# Side-chain swaps in a nanobody modelled against a cupin domain protein

The nanobody covered a surface built mostly of β-strands, with adjoining loops, on an (S)-ureidoglycine aminohydrolase cupin domain-containing protein from Actinomycetota. All structures were modelled, and every effect on binding is a prediction drawn from them rather than a measurement.

Target sequence: MQTSGYTMWSGENSSEAGIWECTAGPSYWSLEQNEFVHILSGSMTVTPDDGDSFFAGPGVTFLVPVGWKGTWDIHETLRKLYVLF

Starting nanobody (VHH): EVQLVESGGGVVQPGGSLRLSCVASRITYTLRMMAWYRQTPGNQRDWLATIIGLRARNYADSVKGRFTVSRDNAKNTVYLQMNSLRPEDTALYYCRDDEYGYWGQGTLVTVSS

Predicted starting complex, target first:
């Protein structure tokens, strides 16, 4: 797996927005901020530690609340627009 | 020109711990997206962990629960805390600025009895 991206904006309270990209494979996320996510390309299955899995492909939007932990299982190179707040 | 320098590598027994540091110097911007990779001879660099912003972290399954990535923005430094080390963790460890594509020179970690 490989990761890359760029930051579009940085604000107060460590908020930021940008583009993030990651090649196929599973990874474990730990968020101590809220994250708004919009999928630009690629696909994945998202599995929260204590909830049901869901699929995210191009055009899908979802929010990951602060304190969230779970697995992102990327099927095809994922590119997302995100906001951390 | 930006330089990334890893440190904190060494020889450790299985089950042991190490903390790696990656210090950025000559930087004219704020570090945002930082990652750790490792490499064994004859293989490609394997991704281990990423930190986005201050508190969004993700990990490869091979190190989940054992490794923790963190940062100190006042010091332009990113850390990799490695616990429960195994012989297969023996590698050259690199930090990378994922936004600009800069790599460090690497720090060697050897896990052996």
């Amino acid at each position: 797996m490989q990761t890359s991206g760029y930051t579009m904006w940085s604000g107060e309270n460590s908020s930021e927005a940008g583009i993030w990209e990651c090649t196929a494979g599973p990874s474990y996320w730990s968020l101590e901020q809220n994250e708004f996510v919009h999928i630009l390309s690629g696909s994945m299955t998202v599995t929260p530690d204590d909830g049901d899995s869901f699929f995210a492909g191009p055009g899908v939007t979802f929010l990951v609340p602060v304190g969230w932990k779970g697995t992102w299982d990327i099927h095809e190179t994922l590119r997302k627009l995100y906001v951390l707040f | 020109e930006v330089q990334l320098v890893e440190s904190g590598g060494g020889v450790v027994q299985p089950g042991g711990s190490l903390r790696l540091s990656c210090v950025a110097s000559r930087i004219t911007y704020t570090l945002r997206m930082m990652a750790w990779y490792r490499q064994t001879p004859g293989n490609q660099r394997d991704w281990l962990a990423t930190i986005i912003g201050l508190r969004a972290r993700n990990y490869a399954d091979s190190v989940k629960g054992r490794f923790t990535v963190s940062r100190d923005n006042a010091k332009n430094t990113v850390y990799l805390q490695m616990n429960s080390l195994r012989p297969e963790d023996t590698a050259l460890y690199y930090c990378r600025d994922d936004e600009y594509g800069y790599w460090g020179q690497g720090t060697l970690v050897t896990v052996s009895s």

Numbering is sequential along each chain rather than by an antibody scheme. Target residues are labelled as such; all others belong to the nanobody.

## Round 1: G53R

G53, in CDR2, only grazed target E16. By the model's reckoning, G53R was a far weaker binder than the starting design, and it was dropped. No reliable bound structure emerged. Despite the acid nearby, the site may have lacked room for arginine.

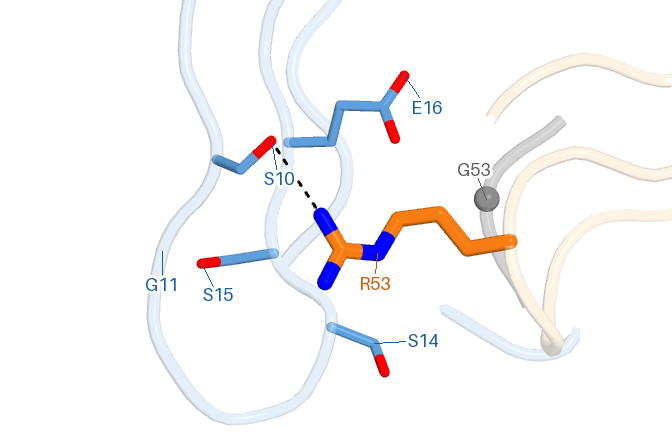
G53R near target S10, S14 and E16, with the old side chain gray, the new one orange and target residues blue. Each close-up shows one of several predicted models, with close polar atoms joined by dashes; the text counts only contacts that most of the models share.

## Round 2: I52R

I52, in CDR2, rested against target W20, W29 and Y82. Scored against the starting design, I52R was predicted to bind worse and was set aside. Arginine formed a salt bridge with target E35, but left both tryptophans and approached the like charge of target K80. The ion pair probably could not repay the lost hydrophobic packing.

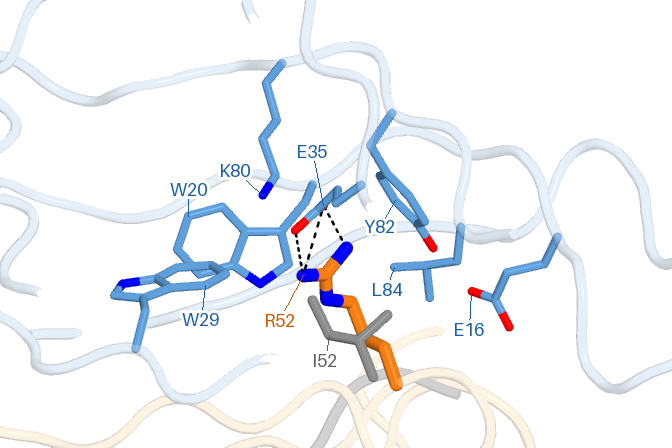
I52R among target W20, W29, E35, K80 and Y82.

## Round 3: R57K and Y100R

R57, in CDR2, paired its backbone with target S30 and formed a salt bridge with target E32; Y100, in CDR3, had no persistent contact. The double swap's predicted hold was firmer than the starting design's, making it the best design so far. K57 kept the backbone bond without the salt bridge, and R100 made no lasting contact. These contacts did not explain the gain, and neither swap could be credited alone.

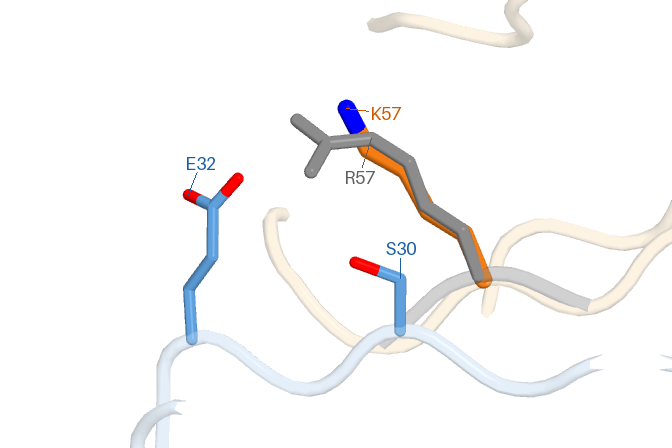
R57K beside target S30 and E32.

## Round 4: R55G

R55, in CDR2, lay against target E32 and Q33, sharing a backbone hydrogen bond with the former. The model rated R55G a stronger binder than the best design so far, and it was carried forward. Glycine kept that bond and added one from its backbone to target Q33, while I52 reached target L84 and R32 regained a salt bridge with target E16. Glycine's small size and flexibility may have let the loop settle closer.

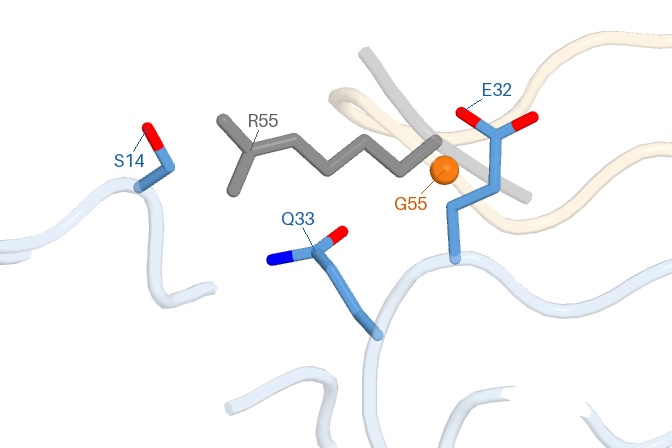
R55G near target S14, E32 and Q33.

## Round 5: L31I

L31, in CDR1, made no sustained contact with the target. Computed binding for L31I was about equivalent to that of the best design so far, so leucine stayed. Isoleucine also remained clear of the target, which probably explained the indifference.

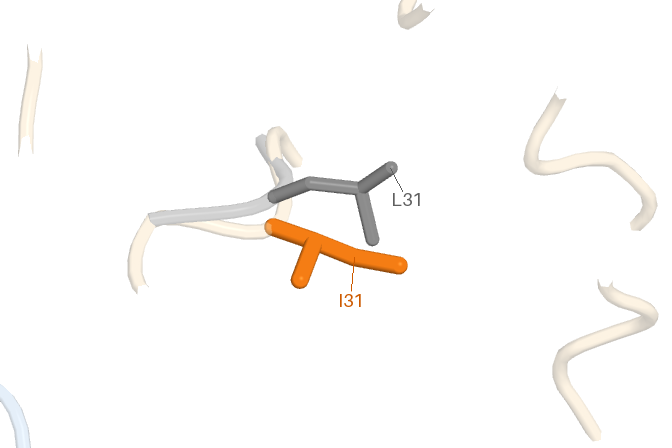
L31I, with no target residue close enough to draw.

## Round 6: D98K

D98, in CDR3, hydrogen-bonded to target T3, packed against target T3 and S4, and paired its backbone with target G5. Against the best design so far, D98K had a far looser predicted hold and was discarded. The model found no dependable pose. A long, positive side chain presumably could not take the place of a short hydrogen-bond acceptor.

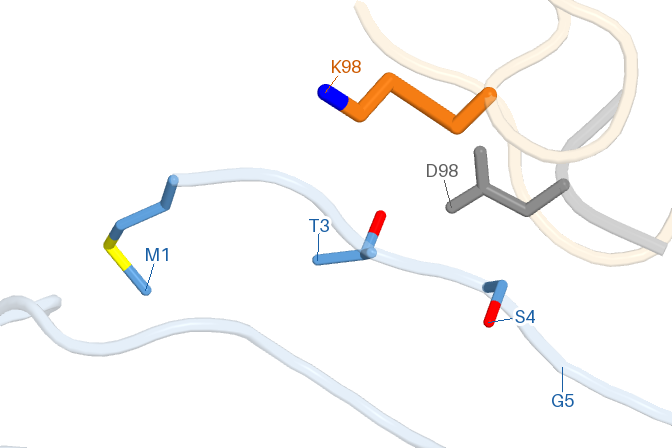
D98K near target M1, T3, S4 and G5.

## Round 7: D98N

The same aspartate, lying along target T3 to G5, became its neutral amide. D98N was predicted to bind more weakly than the best design so far and was not kept. Asparagine retained the hydrogen bond to target T3 but lost the backbone pairing with target G5. Similar size was apparently insufficient, suggesting that the carboxylate helped position the loop.

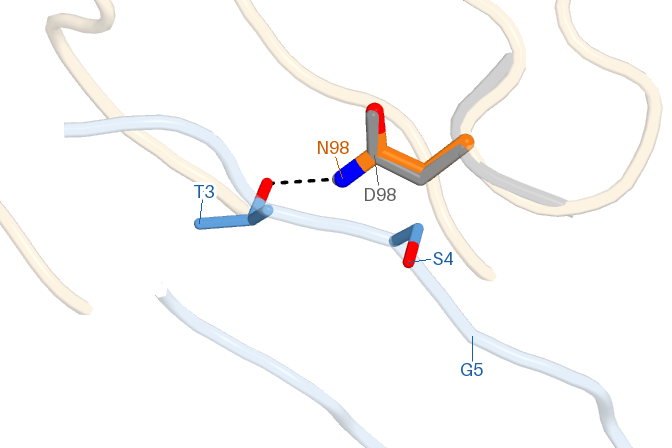
D98N alongside target T3, S4 and G5.

## Round 8: G55R and E99K

G55 bonded through its backbone to target E32 and Q33; E99, in CDR3, touched target Y6 and hydrogen-bonded to target T7. The pair's computed binding was far worse than that of the best design so far, and both swaps were dropped. R55 lost the bond to target Q33, and K99 touched only target Y6. Undoing round 4 probably contributed, although the lysine's share was not isolated.

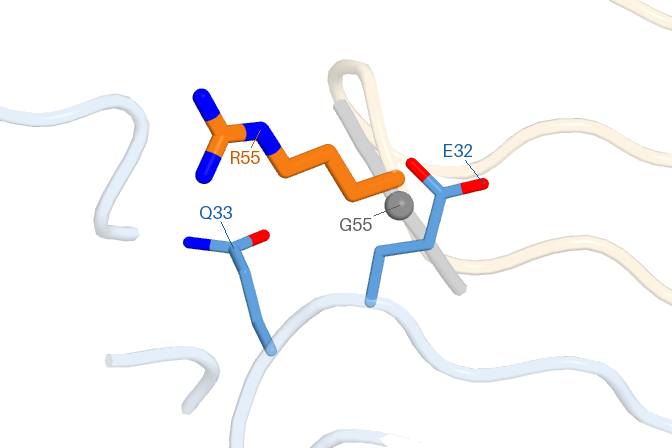
G55R beside target E32 and Q33.

## Round 9: I52R and D98P

I52 sat against target W20, W29, Y82 and L84, while D98 engaged target T3 to G5. The modelled hold of this pair was far looser than that of the best design so far, which stood. R52 again lay near target E35 and K80, and P98 barely reached its strand. Proline lacks both a carboxylate and a backbone NH, so it may have compounded the penalty seen for I52R alone.

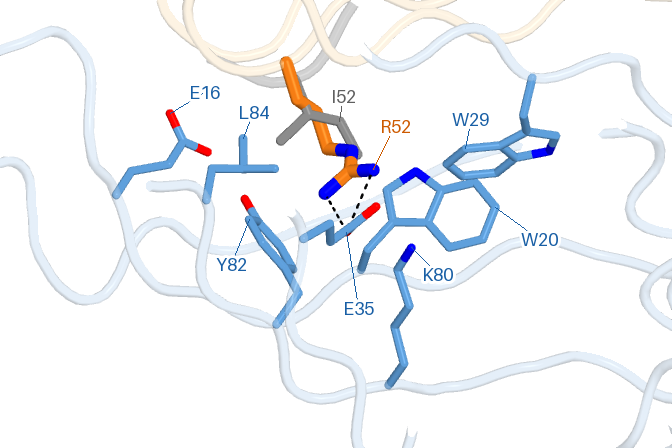
I52R among target W20, W29, E35, K80, Y82 and L84.

## Round 10: M33I

M33, in CDR1, leaned on target G5, Y6 and Y82. By the model's reckoning, M33I bound about as well as the best design so far, and methionine was retained. The shorter isoleucine lost target Y82 but kept the other contacts, which seemed sufficient.

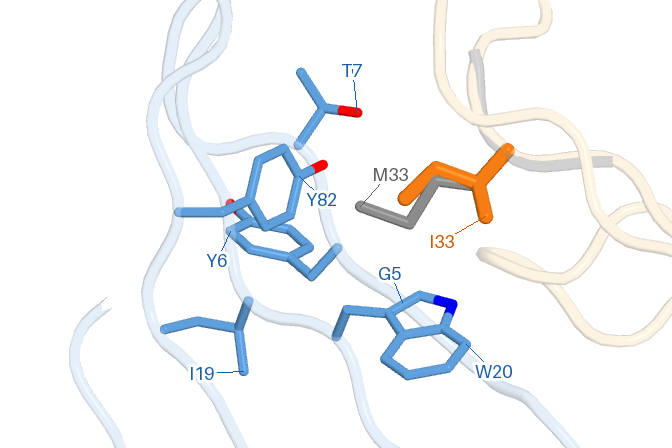
M33I near target G5, Y6 and Y82.

## Round 11: G55E and K57S

G55 made backbone bonds to target E32 and Q33. K57 paired with the backbone of target S30 and by now formed a salt bridge with target E32. Predicted binding with both swaps was far worse than for the best design so far, so neither was kept. The backbone bonds survived, but E55 placed a negative charge beside target E32 while S57 removed the salt bridge. Together they probably turned attraction into repulsion.

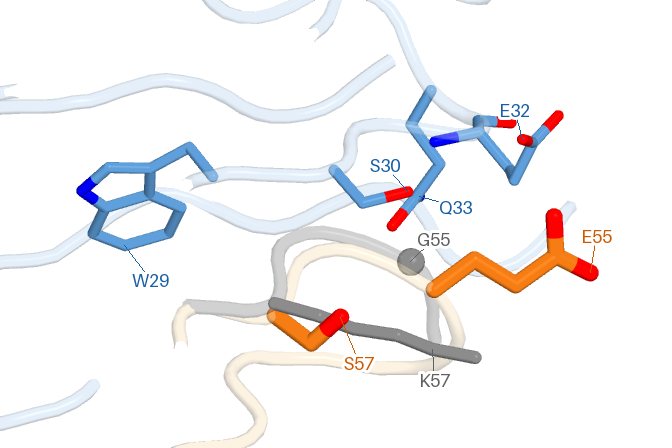
G55E and K57S near target S30, E32 and Q33.

## Round 12: E99R

E99 packed against target Y6 and T7, hydrogen-bonding to the latter. The predicted hold of E99R was neither clearly firmer nor looser than that of the best design so far, and glutamate stayed. Arginine merely brushed the strand, implying that the glutamate's bonds contributed little overall.

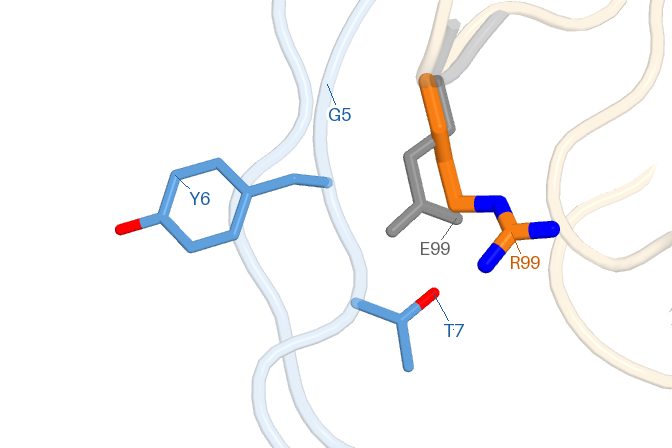
E99R beside target G5, Y6 and T7.

## Round 13: N58Y

N58, in CDR2, hydrogen-bonded to target S27 and touched target W29. The model rated N58Y a weaker binder than the best design so far, and it was dropped. Tyrosine reached target W20 and hydrogen-bonded to target E35 and K80, but I52 lost target W29 and R32 lost its bonds to target S10 and E16. The bulky ring probably disturbed its neighbours' fit.

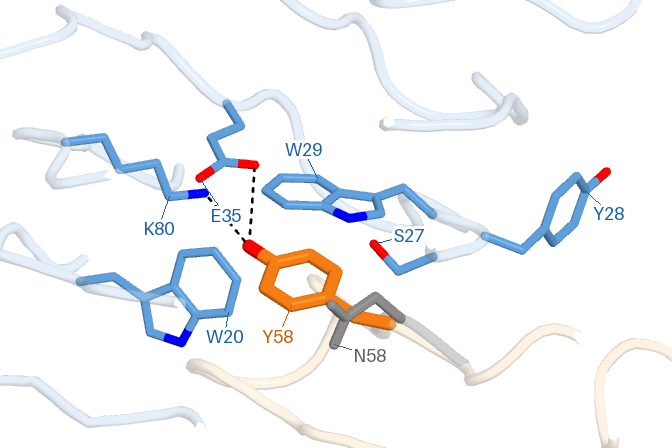
N58Y among target W20, S27, W29, E35 and K80.

## Round 14: N58A

The same asparagine, in contact with target S27 and W29, was shortened to alanine. Computed binding was better for N58A than for the best design so far, which it replaced. Alanine touched only target W29. A methyl group may have suited this aromatic surface better than a polar amide, which is costly to strip of water.

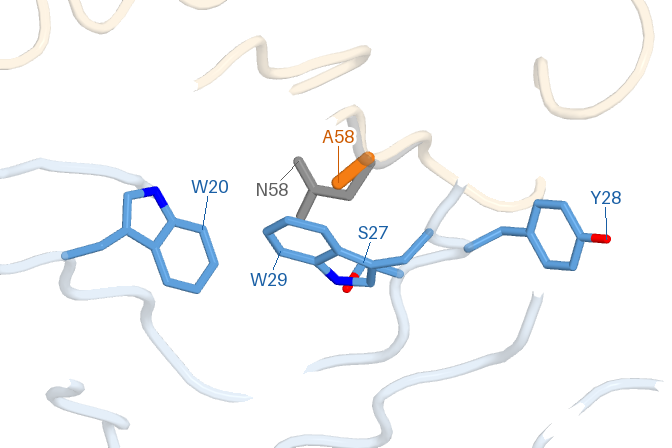
N58A near target W20, S27 and W29.

## Round 15: E99M

E99 still lay on target Y6 and hydrogen-bonded to target T7. The modelled hold of E99M roughly matched that of the best design so far, and the swap was not adopted. Methionine packed against both residues without hydrogen bonds, again suggesting a tolerant position.

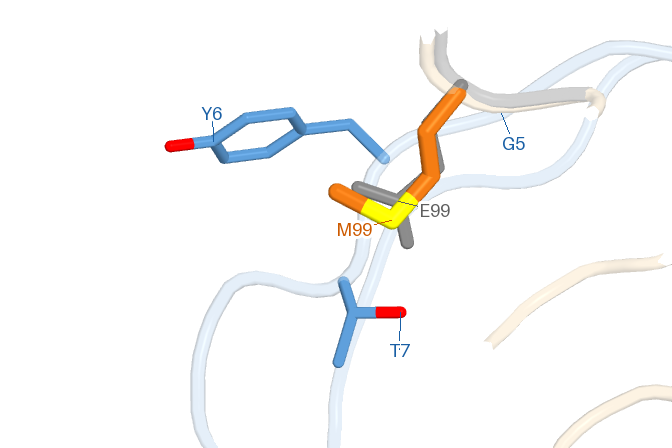
E99M beside target G5, Y6 and T7.

## Round 16: A58E

A58 rested on target W29. By the model's reckoning, A58E was a far weaker binder than the best design so far, so alanine remained. Glutamate hydrogen-bonded to target S27 and pressed against target W20 and W29. Burying a charge among these rings probably cost more than the bond returned.

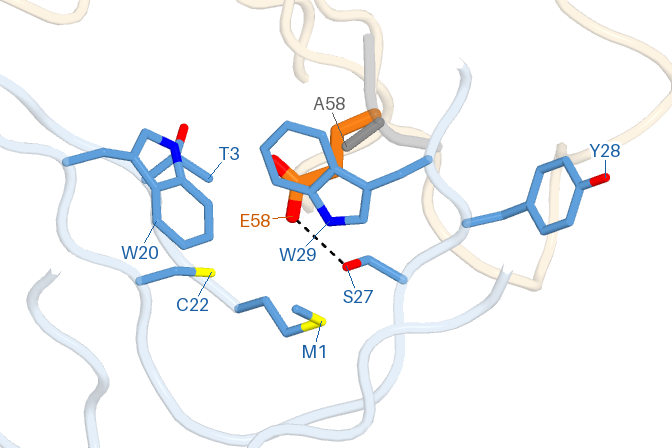
A58E among target T3, W20, S27 and W29.

## Round 17: A35T

A35, at the end of CDR1, made marginal contact with target T3. Predicted binding for A35T was about equivalent to that of the best design so far, which was left unchanged. Threonine added a hydrogen bond to target T3, perhaps only replacing one to water.

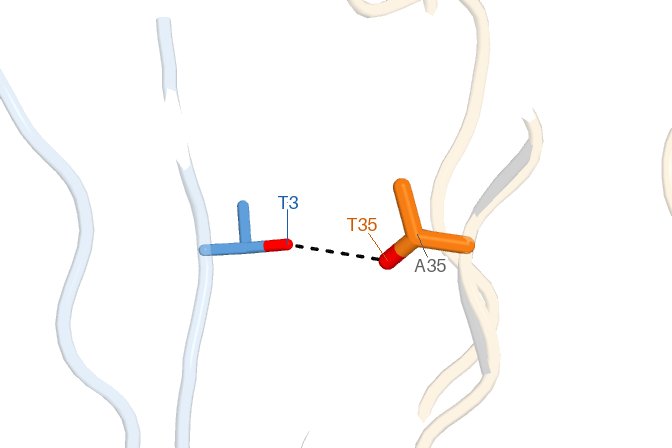
A35T beside target T3.

## Round 18: Y59D and R96T

Y59, in CDR2, paired its backbone with target Y28; R96, in CDR3, hydrogen-bonded to the backbone of target T3. The pair's predicted hold was far looser than that of the best design so far, and both swaps were discarded. D59 kept its pairing, but T96 lost contact and D98 lost its bond to target G5. CDR3 may have slipped, although the swaps' effects could not be separated.

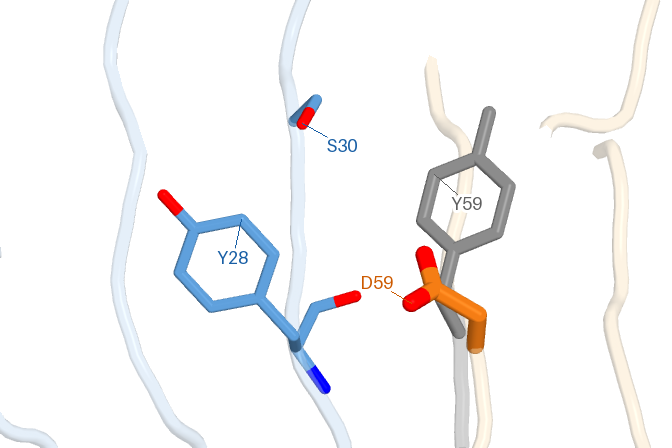
Y59D near target Y28 and S30.

## Round 19: T50G

T50, in CDR2, by now only skimmed target T3 and W20. The model rated T50G about as good a binder as the best design so far, and threonine was kept. Glycine made no lasting contact, suggesting that the side chain had contributed little.

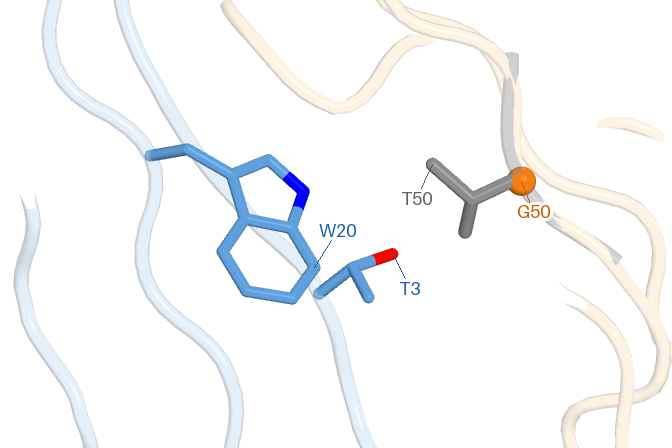
T50G near target T3 and W20.

## The resulting design

The best design overall, from round 14, carried R55G, R57K, N58A and Y100R. It was predicted to bind far better than the starting nanobody, with a confidently modelled interface.

Final sequence: EVQLVESGGGVVQPGGSLRLSCVASRITYTLRMMAWYRQTPGNQRDWLATIIGLGAKAYADSVKGRFTVSRDNAKNTVYLQMNSLRPEDTALYYCRDDERGYWGQGTLVTVSS

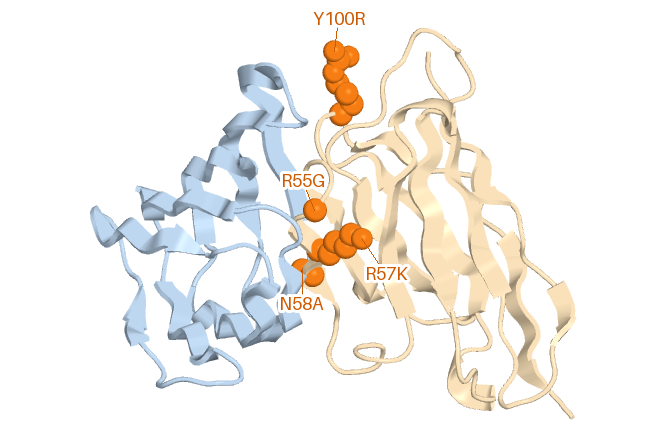
The final complex, with the target pale blue, the nanobody pale orange and side chains that differ from the start as orange spheres.

## What the predictions favored

The modelled interface rested on backbone pairing flanking a hydrophobic patch. G55, K57 and Y59 paired with target E32, S30 and Y28, while D98 paired with target G5 and R96 bonded to target T3. Between them, I52 covered target W20, W29, Y82 and L84.

The predictions favored hydrophobic isoleucine at nanobody position 52, glycine at 55, small nonpolar alanine at 58 and aspartate at 98. A positive residue at 57 and arginine at 96 appeared worth keeping, though neither was tested alone. Positions 31, 33, 35, 50 and 99 tolerated the single swaps tried.

The predictions argued against arginine at 52 or 53, bulk or charge at 58, replacing D98 and, less certainly, an acid beside target E32. New hydrogen bonds or salt bridges did not by themselves improve predicted binding; side chains that left room for the existing packing and backbone pairing generally fared better.